A binder for this site on FabZ, a cyanobacterial 3-hydroxyacyl-[acyl-carrier-protein] dehydratase, had a mixed surface to cover. Aliphatic and aromatic side chains lay beside a histidine, a glutamate and backbone groups able to form hydrogen bonds, so burying the greasy parts risked stranding the polar ones. All structures and binding changes described here were computed, and none was measured.

The target sequence: MSTVTEVNNKGANAPASTEDKLGDSNTSTSENKTIFTVEEIQKLLPHRYPFALVDRITDYVPGKQAVGIKNVTFNEPHFQGHFPGQPIMPGVLIVEAMAQVGGVVMTQLPEYEGGLFVFAGIDKVRFHRQVVPGDQLVMTLELLWVKRRRFGKMQGRAEVDGQLAAKGELMFSLIN

The starting design, a 79-residue minibinder: GGSSSSYYRFMKFLLMAIELLSAAEYLEQNGINSEKMFKSIRRRAKSLRKNFANFNPEDRRMFEDFVSKIEEILERQRS

Predicted starting complex, target first:
């Protein structure tokens, strides 16, 4: 029982016994934020139209991983040319979307405060199915390591309907 | 797999181009005047141009369009 700090009001149930009915309406984990709206993502990341490719972060563990989604719609500019009569999301944009999910983790690492992260490399990229309008990409990016306080490597997967669509390792570099 | 070093290089540099353009546009649109960040973007854009010089002409044109947009932003920064 070495966890001595748990005696405080940490458990969201802290019965702030005062009055409340709200009853601990603070079931929200504002101190343990796990969901980011697109507005919050735009405050963390530099990507804008037509390369803002993450609609929401749906799970987030600081320093470890993020899960994000992109709803693939027919009204996206790259479908004008890829391909006429047969819209298929370009593989490079699937990887870019994963990089943006990973950027949410990288940008919030304490040692990287104030910088911008950009893509620095890829390895072991494989595509397993096509992604088309109407699909929802679910992307999981897990931090593998950070070196020299400047480089990070993440493992990424993108899935549609529980089926693997793409996977790979992504490297990020800090610019500051 | 079917990934050749040429395809991986193409993908890598296109991702770099997208990321650099996004960063440059973000700094300009938000009025963020960070000489360090703009200098870093400038250095990386020059490196990108050197790396796609050996691509086929169509791919070189596409990459040059990205770099030209980045350089236009950088030149406005020098105002």
């Amino acid at each position: 029982m070495s966890t001595v700090t748990e005696v405080n009001n940490k458990g969201a149930n802290a019965p702030a016994s005062t009055e409340d009915k709200l009853g601990d309406s603070n079931t929200s984990t504002s101190e343990n934020k796990t969901i980011f709206t697109v507005e919050e993502i735009q405050k963390l990341l530099p990507h804008r139209y037509p390369f803002a490719l993450v609609d929401r972060i749906t799970d987030y563990v600081p320093g470890k991983q993020a899960v994000g989604i992109k709803n693939v719609t027919f009204n996206e500019p790259h479908f004008q040319g890829h391909f006429p009569g047969q819209p298929i999301m370009p593989g490079v944009l699937i990887v870019e979307a994963m990089a943006q999910v990973g950027g949410v983790v990288m940008t919030q690492l304490p040692e990287y405060e104030g910088g911008l992260f950009v893509f620095a490399g890829i390895d072991k990229v494989r595509f397993h199915r096509q992604v088309v309008p109407g699909d929802q990409l679910v992307m999981t990016l897990e931090l593998l390591w950070v070196k020299r306080r400047r480089f990070g490597k993440m493992q990424g997967r993108a899935e549609v309907d529980g089926q693997l669509a793409a996977k790979g390792e992504l490297m990020f570099s800090l610019i500051n | 797999g079917g990934s050749s070093s040429s395809y991986y290089r193409f993908m890598k540099f296109l991702l770099m181009a997208i990321e650099l353009l996004s960063a440059a546009e973000y700094l300009e649109q938000n009025g963020i005047n960070s000489e360090k960040m703009f200098k870093s973007i400038r250095r990386r854009a020059k490196s990108l141009r050197k790396n796609f010089a050996n691509f086929n002409p169509e791919d070189r044109r596409m990459f040059e369009d990205f770099v030209s947009k980045i350089e236009e932003i950088l030149e406005r920064q020098r105002s």

The binder's first helix made most of the contacts. Its Met11 and Leu15 lay against the target's Val92 and Ile122, its Glu19 hydrogen-bonded to the target's His47, and its Tyr26 rested on the target's Pro46. The second helix covered target residues near Ile175, and the third touched the target's Phe51. Each variant was built on the best design so far, the template, and compared with it.

With tyrosine in place of the binder's Leu27, on the first helix, predicted binding was essentially unchanged. Both side chains leaned on the target's Leu116, so the ring found no new partner. The binder shifted, and its Arg44 lost a hydrogen bond to the target's Ser173. Leucine stayed.

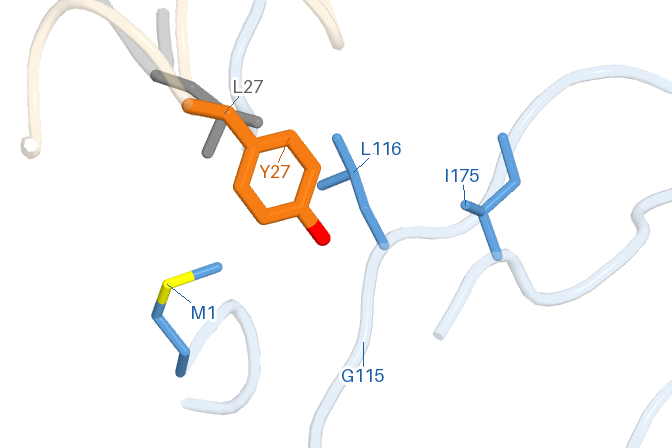
Tyrosine (orange) in place of the binder's Leu27 (gray), with target residues in blue, including Gly115, Leu116 and Ile175. Dashes in these pictures mark polar contacts in a single prediction; a bond that most other predictions lack is treated as absent in the text.

Tyrosine in place of Ile18, midway along the same helix, also left predicted affinity about where it was. Isoleucine had touched the target's Phe51 and Glu96, and the longer tyrosine reached His47 as well. The binder again shifted, but the added contact brought no net benefit, and the template stood.

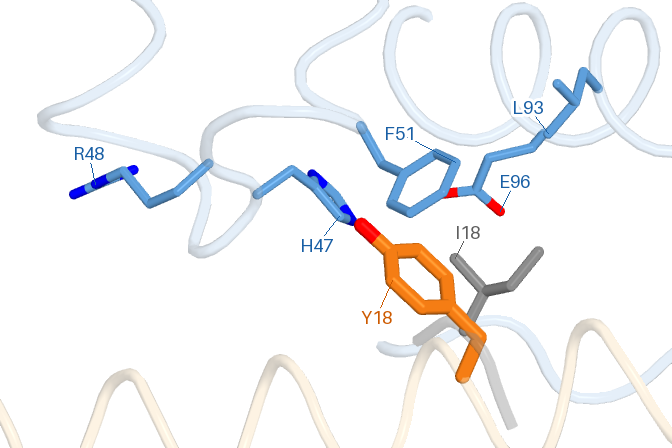
Tyrosine in place of Ile18, near the target's His47, Phe51 and Glu96.

Arginine in place of Ile18 was predicted to boost binding. It kept the contact with the target's Phe51 and gave up the one with Glu96. Elsewhere, the binder's Met11 gained the target's Val95, while its Leu14 slipped off Val92. A positive charge may suit a spot near both an aromatic ring and a carboxylate, although no salt bridge appeared in this structure. This variant became the template.

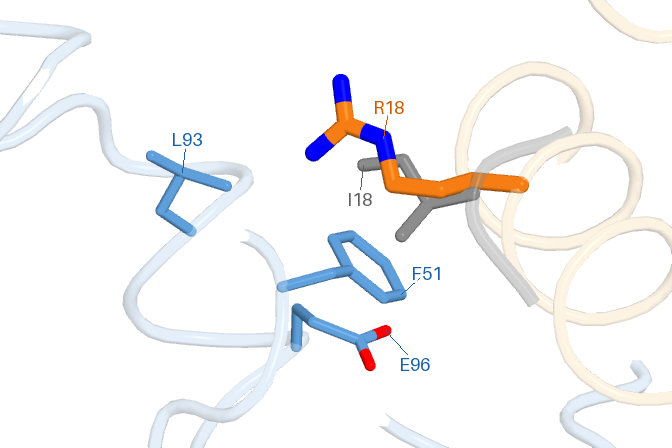
Arginine in place of Ile18, with the target's Phe51, Leu93 and Glu96.

The next variant combined tryptophan in place of Leu15, leucine in place of Ala23 and phenylalanine in place of Ile41, and predicted affinity fell sharply. No reliable bound arrangement emerged. Leu15 had nestled among the target's Val92, Val95, Glu96 and Phe119, Ala23 had grazed Pro46 and its neighbors, and Ile41, on the second helix, had met Ile175. Every change added bulk, which suggested crowding, but none could be blamed individually and none was kept.

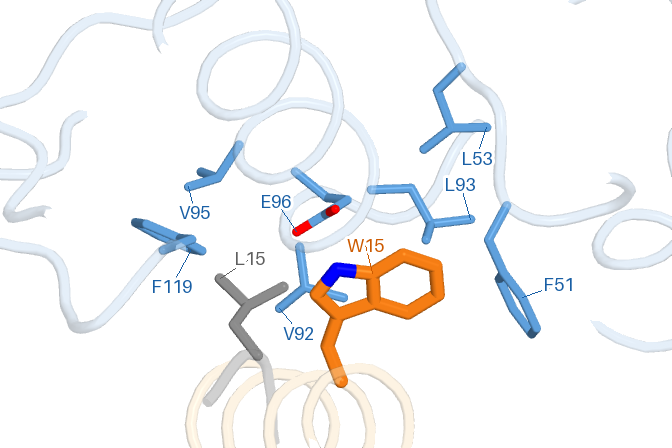
Tryptophan in place of Leu15, among the target's Val92, Val95, Glu96 and Phe119.

Valine in place of Glu19, on the first helix, greatly reduced predicted binding, and the binder could no longer be placed with confidence. The glutamate had sat uncomfortably near the like charge of the target's Glu96, but it had also touched Phe119 and hydrogen-bonded to His47. Valine removed the repulsion at the cost of all hydrogen bonding by the side chain, and its branched shape is less suited to a helix. Glutamate remained.

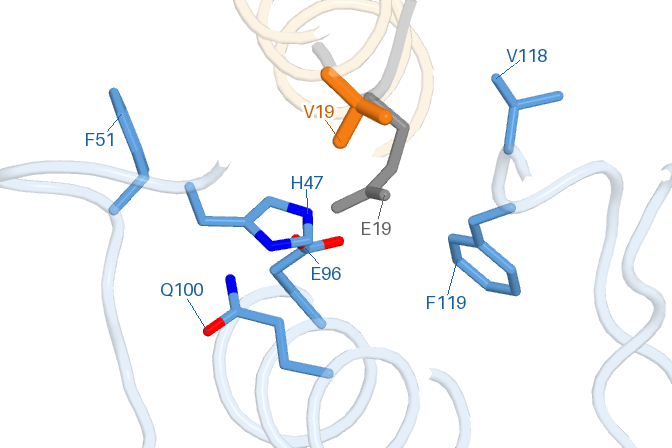
Valine in place of Glu19, beside the target's His47, Glu96 and Phe119.

Methionine in place of Glu19 was predicted to diminish binding too, though less severely. The flexible chain lay against the target's Val118, Phe119 and Phe172, and the binder's Arg18 now formed a salt bridge with the target's Glu96, but the hydrogen bond to His47 was gone. The variant was set aside. Apparently a polar partner at this position was worth more than extra hydrophobic contact.

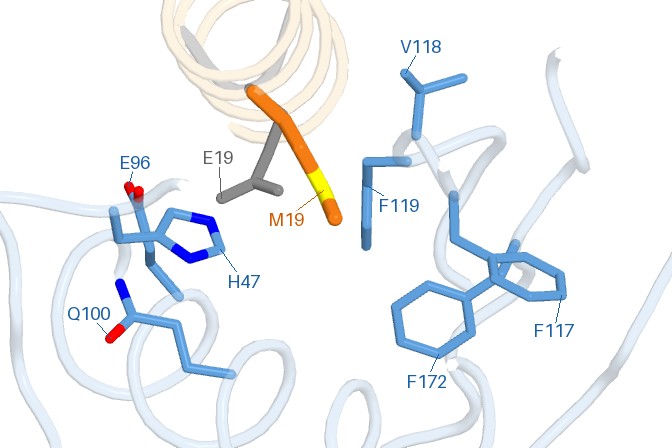
Methionine in place of Glu19, with the target's His47, Val118, Phe119 and Phe172.

Glutamine in place of Leu14, leucine in place of Glu19 and glutamate in place of Arg44 together brought a steep fall in predicted affinity. There was no dependable complex to inspect. Leu14 had only brushed the target's Val92, whereas Arg44, despite lying near the target's Arg150, had hydrogen-bonded to Ser173 and the backbone of Leu174. Another hydrophobic residue at position 19 fitted the earlier pattern, but the other changes could have been just as costly. The template was retained.

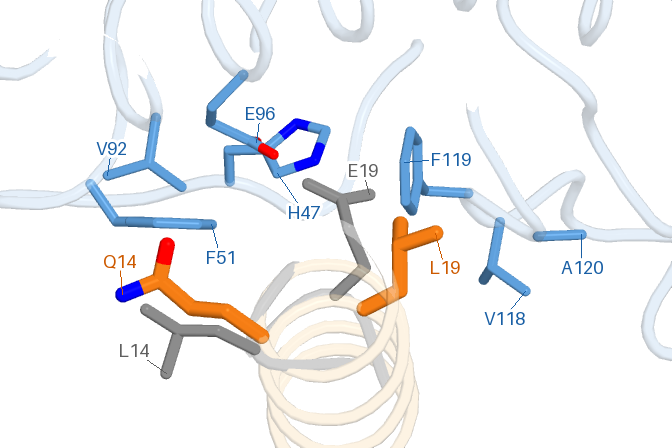
Leucine in place of Glu19 and glutamine in place of Leu14, laid onto the template's pose near the target's His47, Val92, Glu96 and Phe119.

With isoleucine in place of Tyr26, toward the end of the first helix, predicted binding was much reduced. Isoleucine still touched the target's Pro46, but contacts loosened far along the helix, including a hydrogen bond from the binder's Tyr8 to the backbone of the target's Val125. Aromatic rings stack well on proline, and this one may have helped seat the whole helix. Tyrosine was kept.

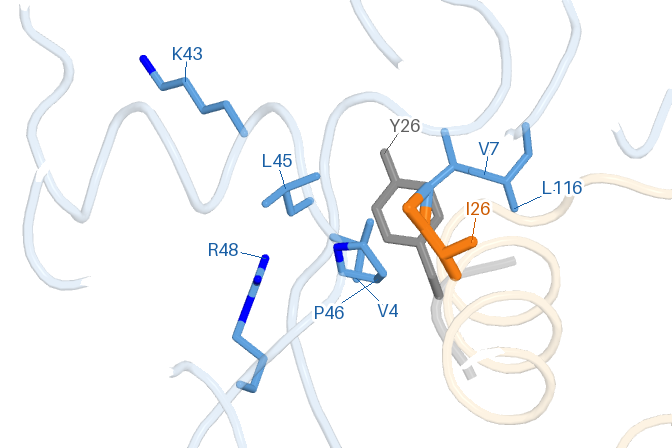
Isoleucine in place of Tyr26, near the target's Pro46, Arg48 and Leu116.

Glutamate in place of Lys12, earlier in that helix, made no real difference to predicted binding. Both residues lay along the target's Gly121 and Ile122. Glutamate added a hydrogen bond to the Ile122 backbone, while the binder's Ile41 lost touch with the target's Ile175. The position seemed to accept either charge, and lysine stayed.

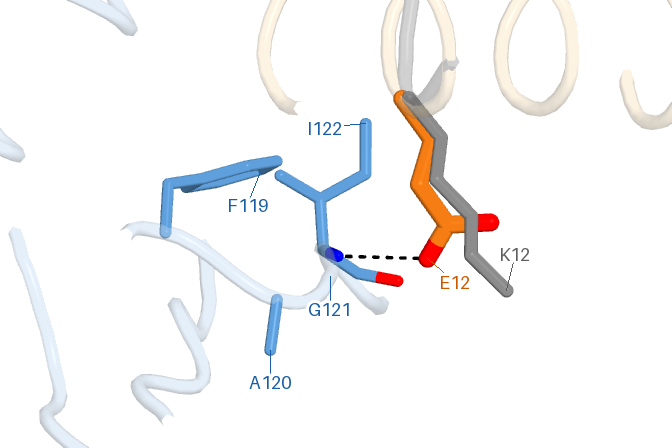
Glutamate in place of Lys12, alongside the target's Gly121 and Ile122.

Predicted affinity rose with tryptophan in place of Phe66, on the third helix. Phe66 no longer held a steady contact with the target in this template, and the tryptophan made none either. The only addition was the binder's Lys36 meeting the target's Asn176, so the contacts hardly explained the gain. The larger ring may have steadied the binder's own fold. Tryptophan was carried forward.

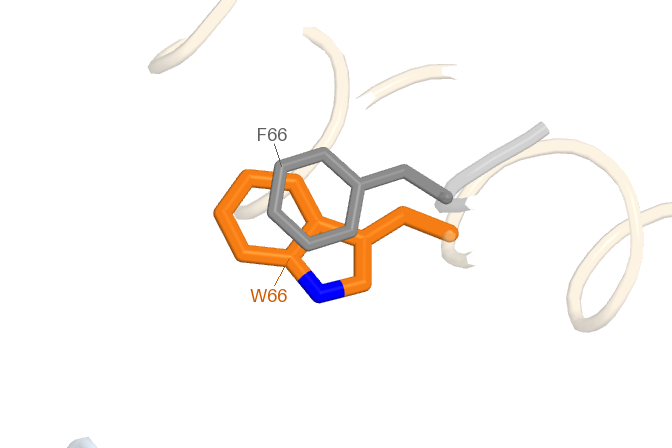
Tryptophan in place of Phe66, with no target residue close enough to be drawn.

Leucine in place of Arg18 was predicted to diminish binding severely. Like arginine, it touched the target's Phe51, and the one contact lost was distant, between the binder's Leu27 and the target's Leu116. That scarcely accounted for so large a drop. Since arginine had now outperformed both isoleucine and leucine, and tyrosine had only matched isoleucine, its charge or reach probably mattered. It remained in the template.

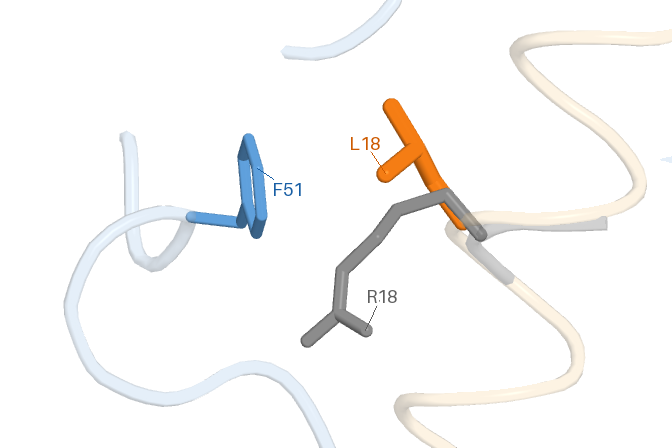
Leucine in place of Arg18, next to the target's Phe51.

When glutamate was put in place of Ala23, predicted affinity fell a long way. The binder found no convincing position on the target. The alanine methyl, on the first helix, had faced the target's Pro46, Leu116, Val118 and Ile175 while scarcely touching them, and a carboxylate there would probably be both cramped and cut off from water. Together with the earlier variant containing Leu23, this suggested little spare room, and alanine was retained.

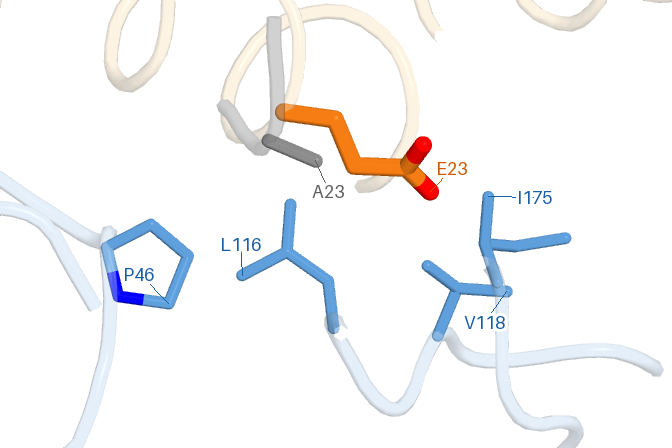
Glutamate in place of Ala23, facing the target's Pro46, Leu116, Val118 and Ile175.

Another variant carried serine in place of Glu19, lysine in place of Met37 and glutamine in place of Ser40, and predicted binding was improved. Ser19 gave up the target's His47 but lay against Val118 and Phe119 and hydrogen-bonded to the Phe119 backbone. Unlike the hydrophobic replacements, it removed the charge near Glu96 while still making a polar contact. On the second helix, Lys37 traded methionine's contact with the target's Gly115 for a hydrogen bond to the Gly114 backbone, and Gln40 settled onto Ile175, which serine had barely reached. The credit could not be divided, and all three changes entered the template.

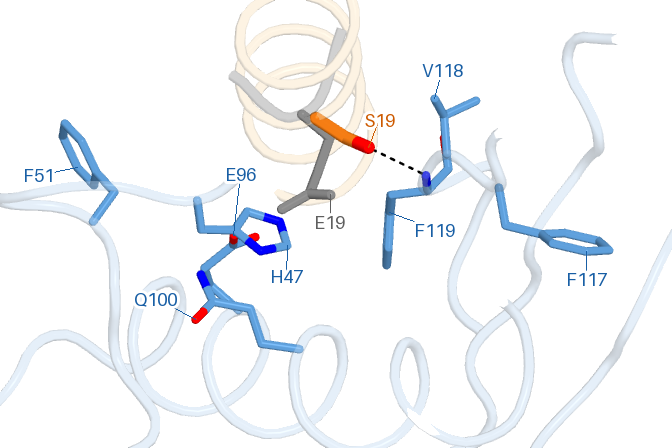
Serine in place of Glu19, with the target's His47, Glu96, Val118 and Phe119.

Serine in place of Met11, leucine in place of Gln40 and tyrosine in place of Trp66 were together predicted to diminish binding greatly. Met11 had spanned the target's Val92, Val95, Ile122 and Phe127, and serine reached only Val92. Leu40 still met the target's Ile175, while Tyr66 only skimmed Phe51, which Trp66 had come to touch in this template. The binder also shifted. Emptying the hydrophobic patch around Met11 was a plausible cause, though it was not tested alone, and the changes were dropped.

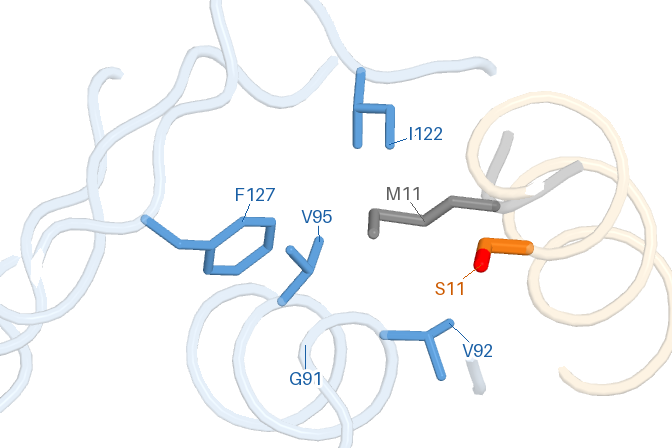
Serine in place of Met11, near the target's Val92, Val95, Ile122 and Phe127.

Phenylalanine in place of Leu14 improved predicted binding. Leucine had touched only the target's Val92, whereas the ring extended to Phe51 and Leu93 as well. Nearby on the first helix, Phe10 came onto the target's Val92 and Tyr7 hydrogen-bonded to its backbone, although Lys12 left the target's Gly121. The ring appeared to fill hydrophobic space that leucine had left open, and it was kept.

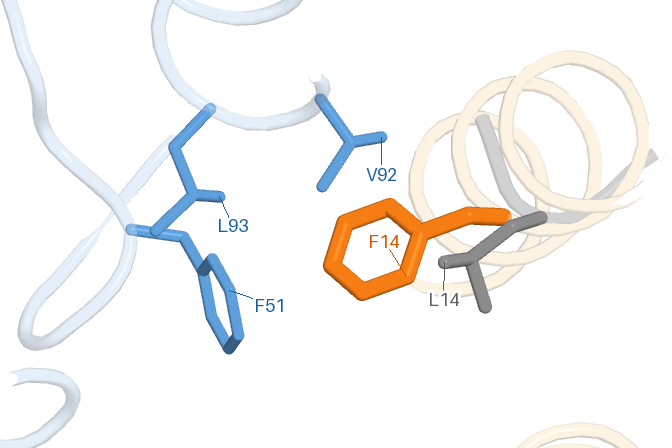
Phenylalanine in place of Leu14, against the target's Phe51, Val92 and Leu93.

That variant was the best of the run, with a confidently modelled interface and predicted binding far above that of the starting design. It carried Phe14, Arg18, Ser19, Lys37, Gln40 and Trp66.

Its sequence: GGSSSSYYRFMKFFLMARSLLSAAEYLEQNGINSEKKFKQIRRRAKSLRKNFANFNPEDRRMFEDWVSKIEEILERQRS

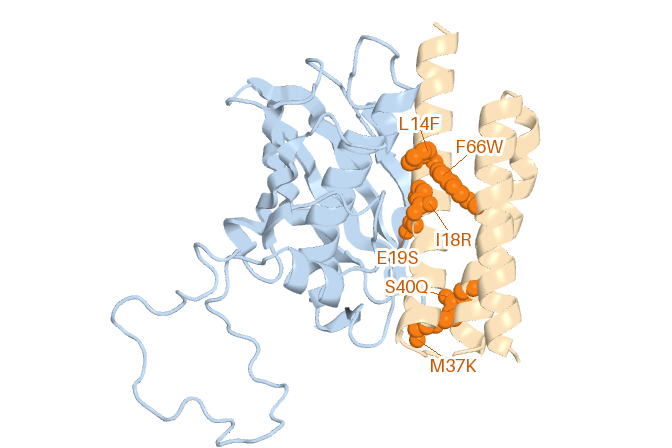
The final complex, with the target in pale blue, the binder in pale orange and the side chains that differ from the start as orange spheres.

For this target, the predictions favored a first helix that laid hydrophobic side chains over the patch around the target's Val92, with an aromatic ring at binder position 14 and methionine and leucine retained at 11 and 15. Further along, they favored arginine at 18 beside the target's Phe51, a hydrogen-bonding residue at 19, a small one at 23 and tyrosine at 26 against the target's Pro46. The best design also had long polar side chains at 37, 40 and 44 around the target's Ile175, and tryptophan at 66, whose benefit may have been indirect. Positions 12 and 27 tolerated the substitutions tried. The predictions argued against aliphatic residues at 18, 19 and 26 and a carboxylate at 23, and, less certainly because the changes came in groups, against shrinking Met11, enlarging Leu15 or reversing the charge of Arg44.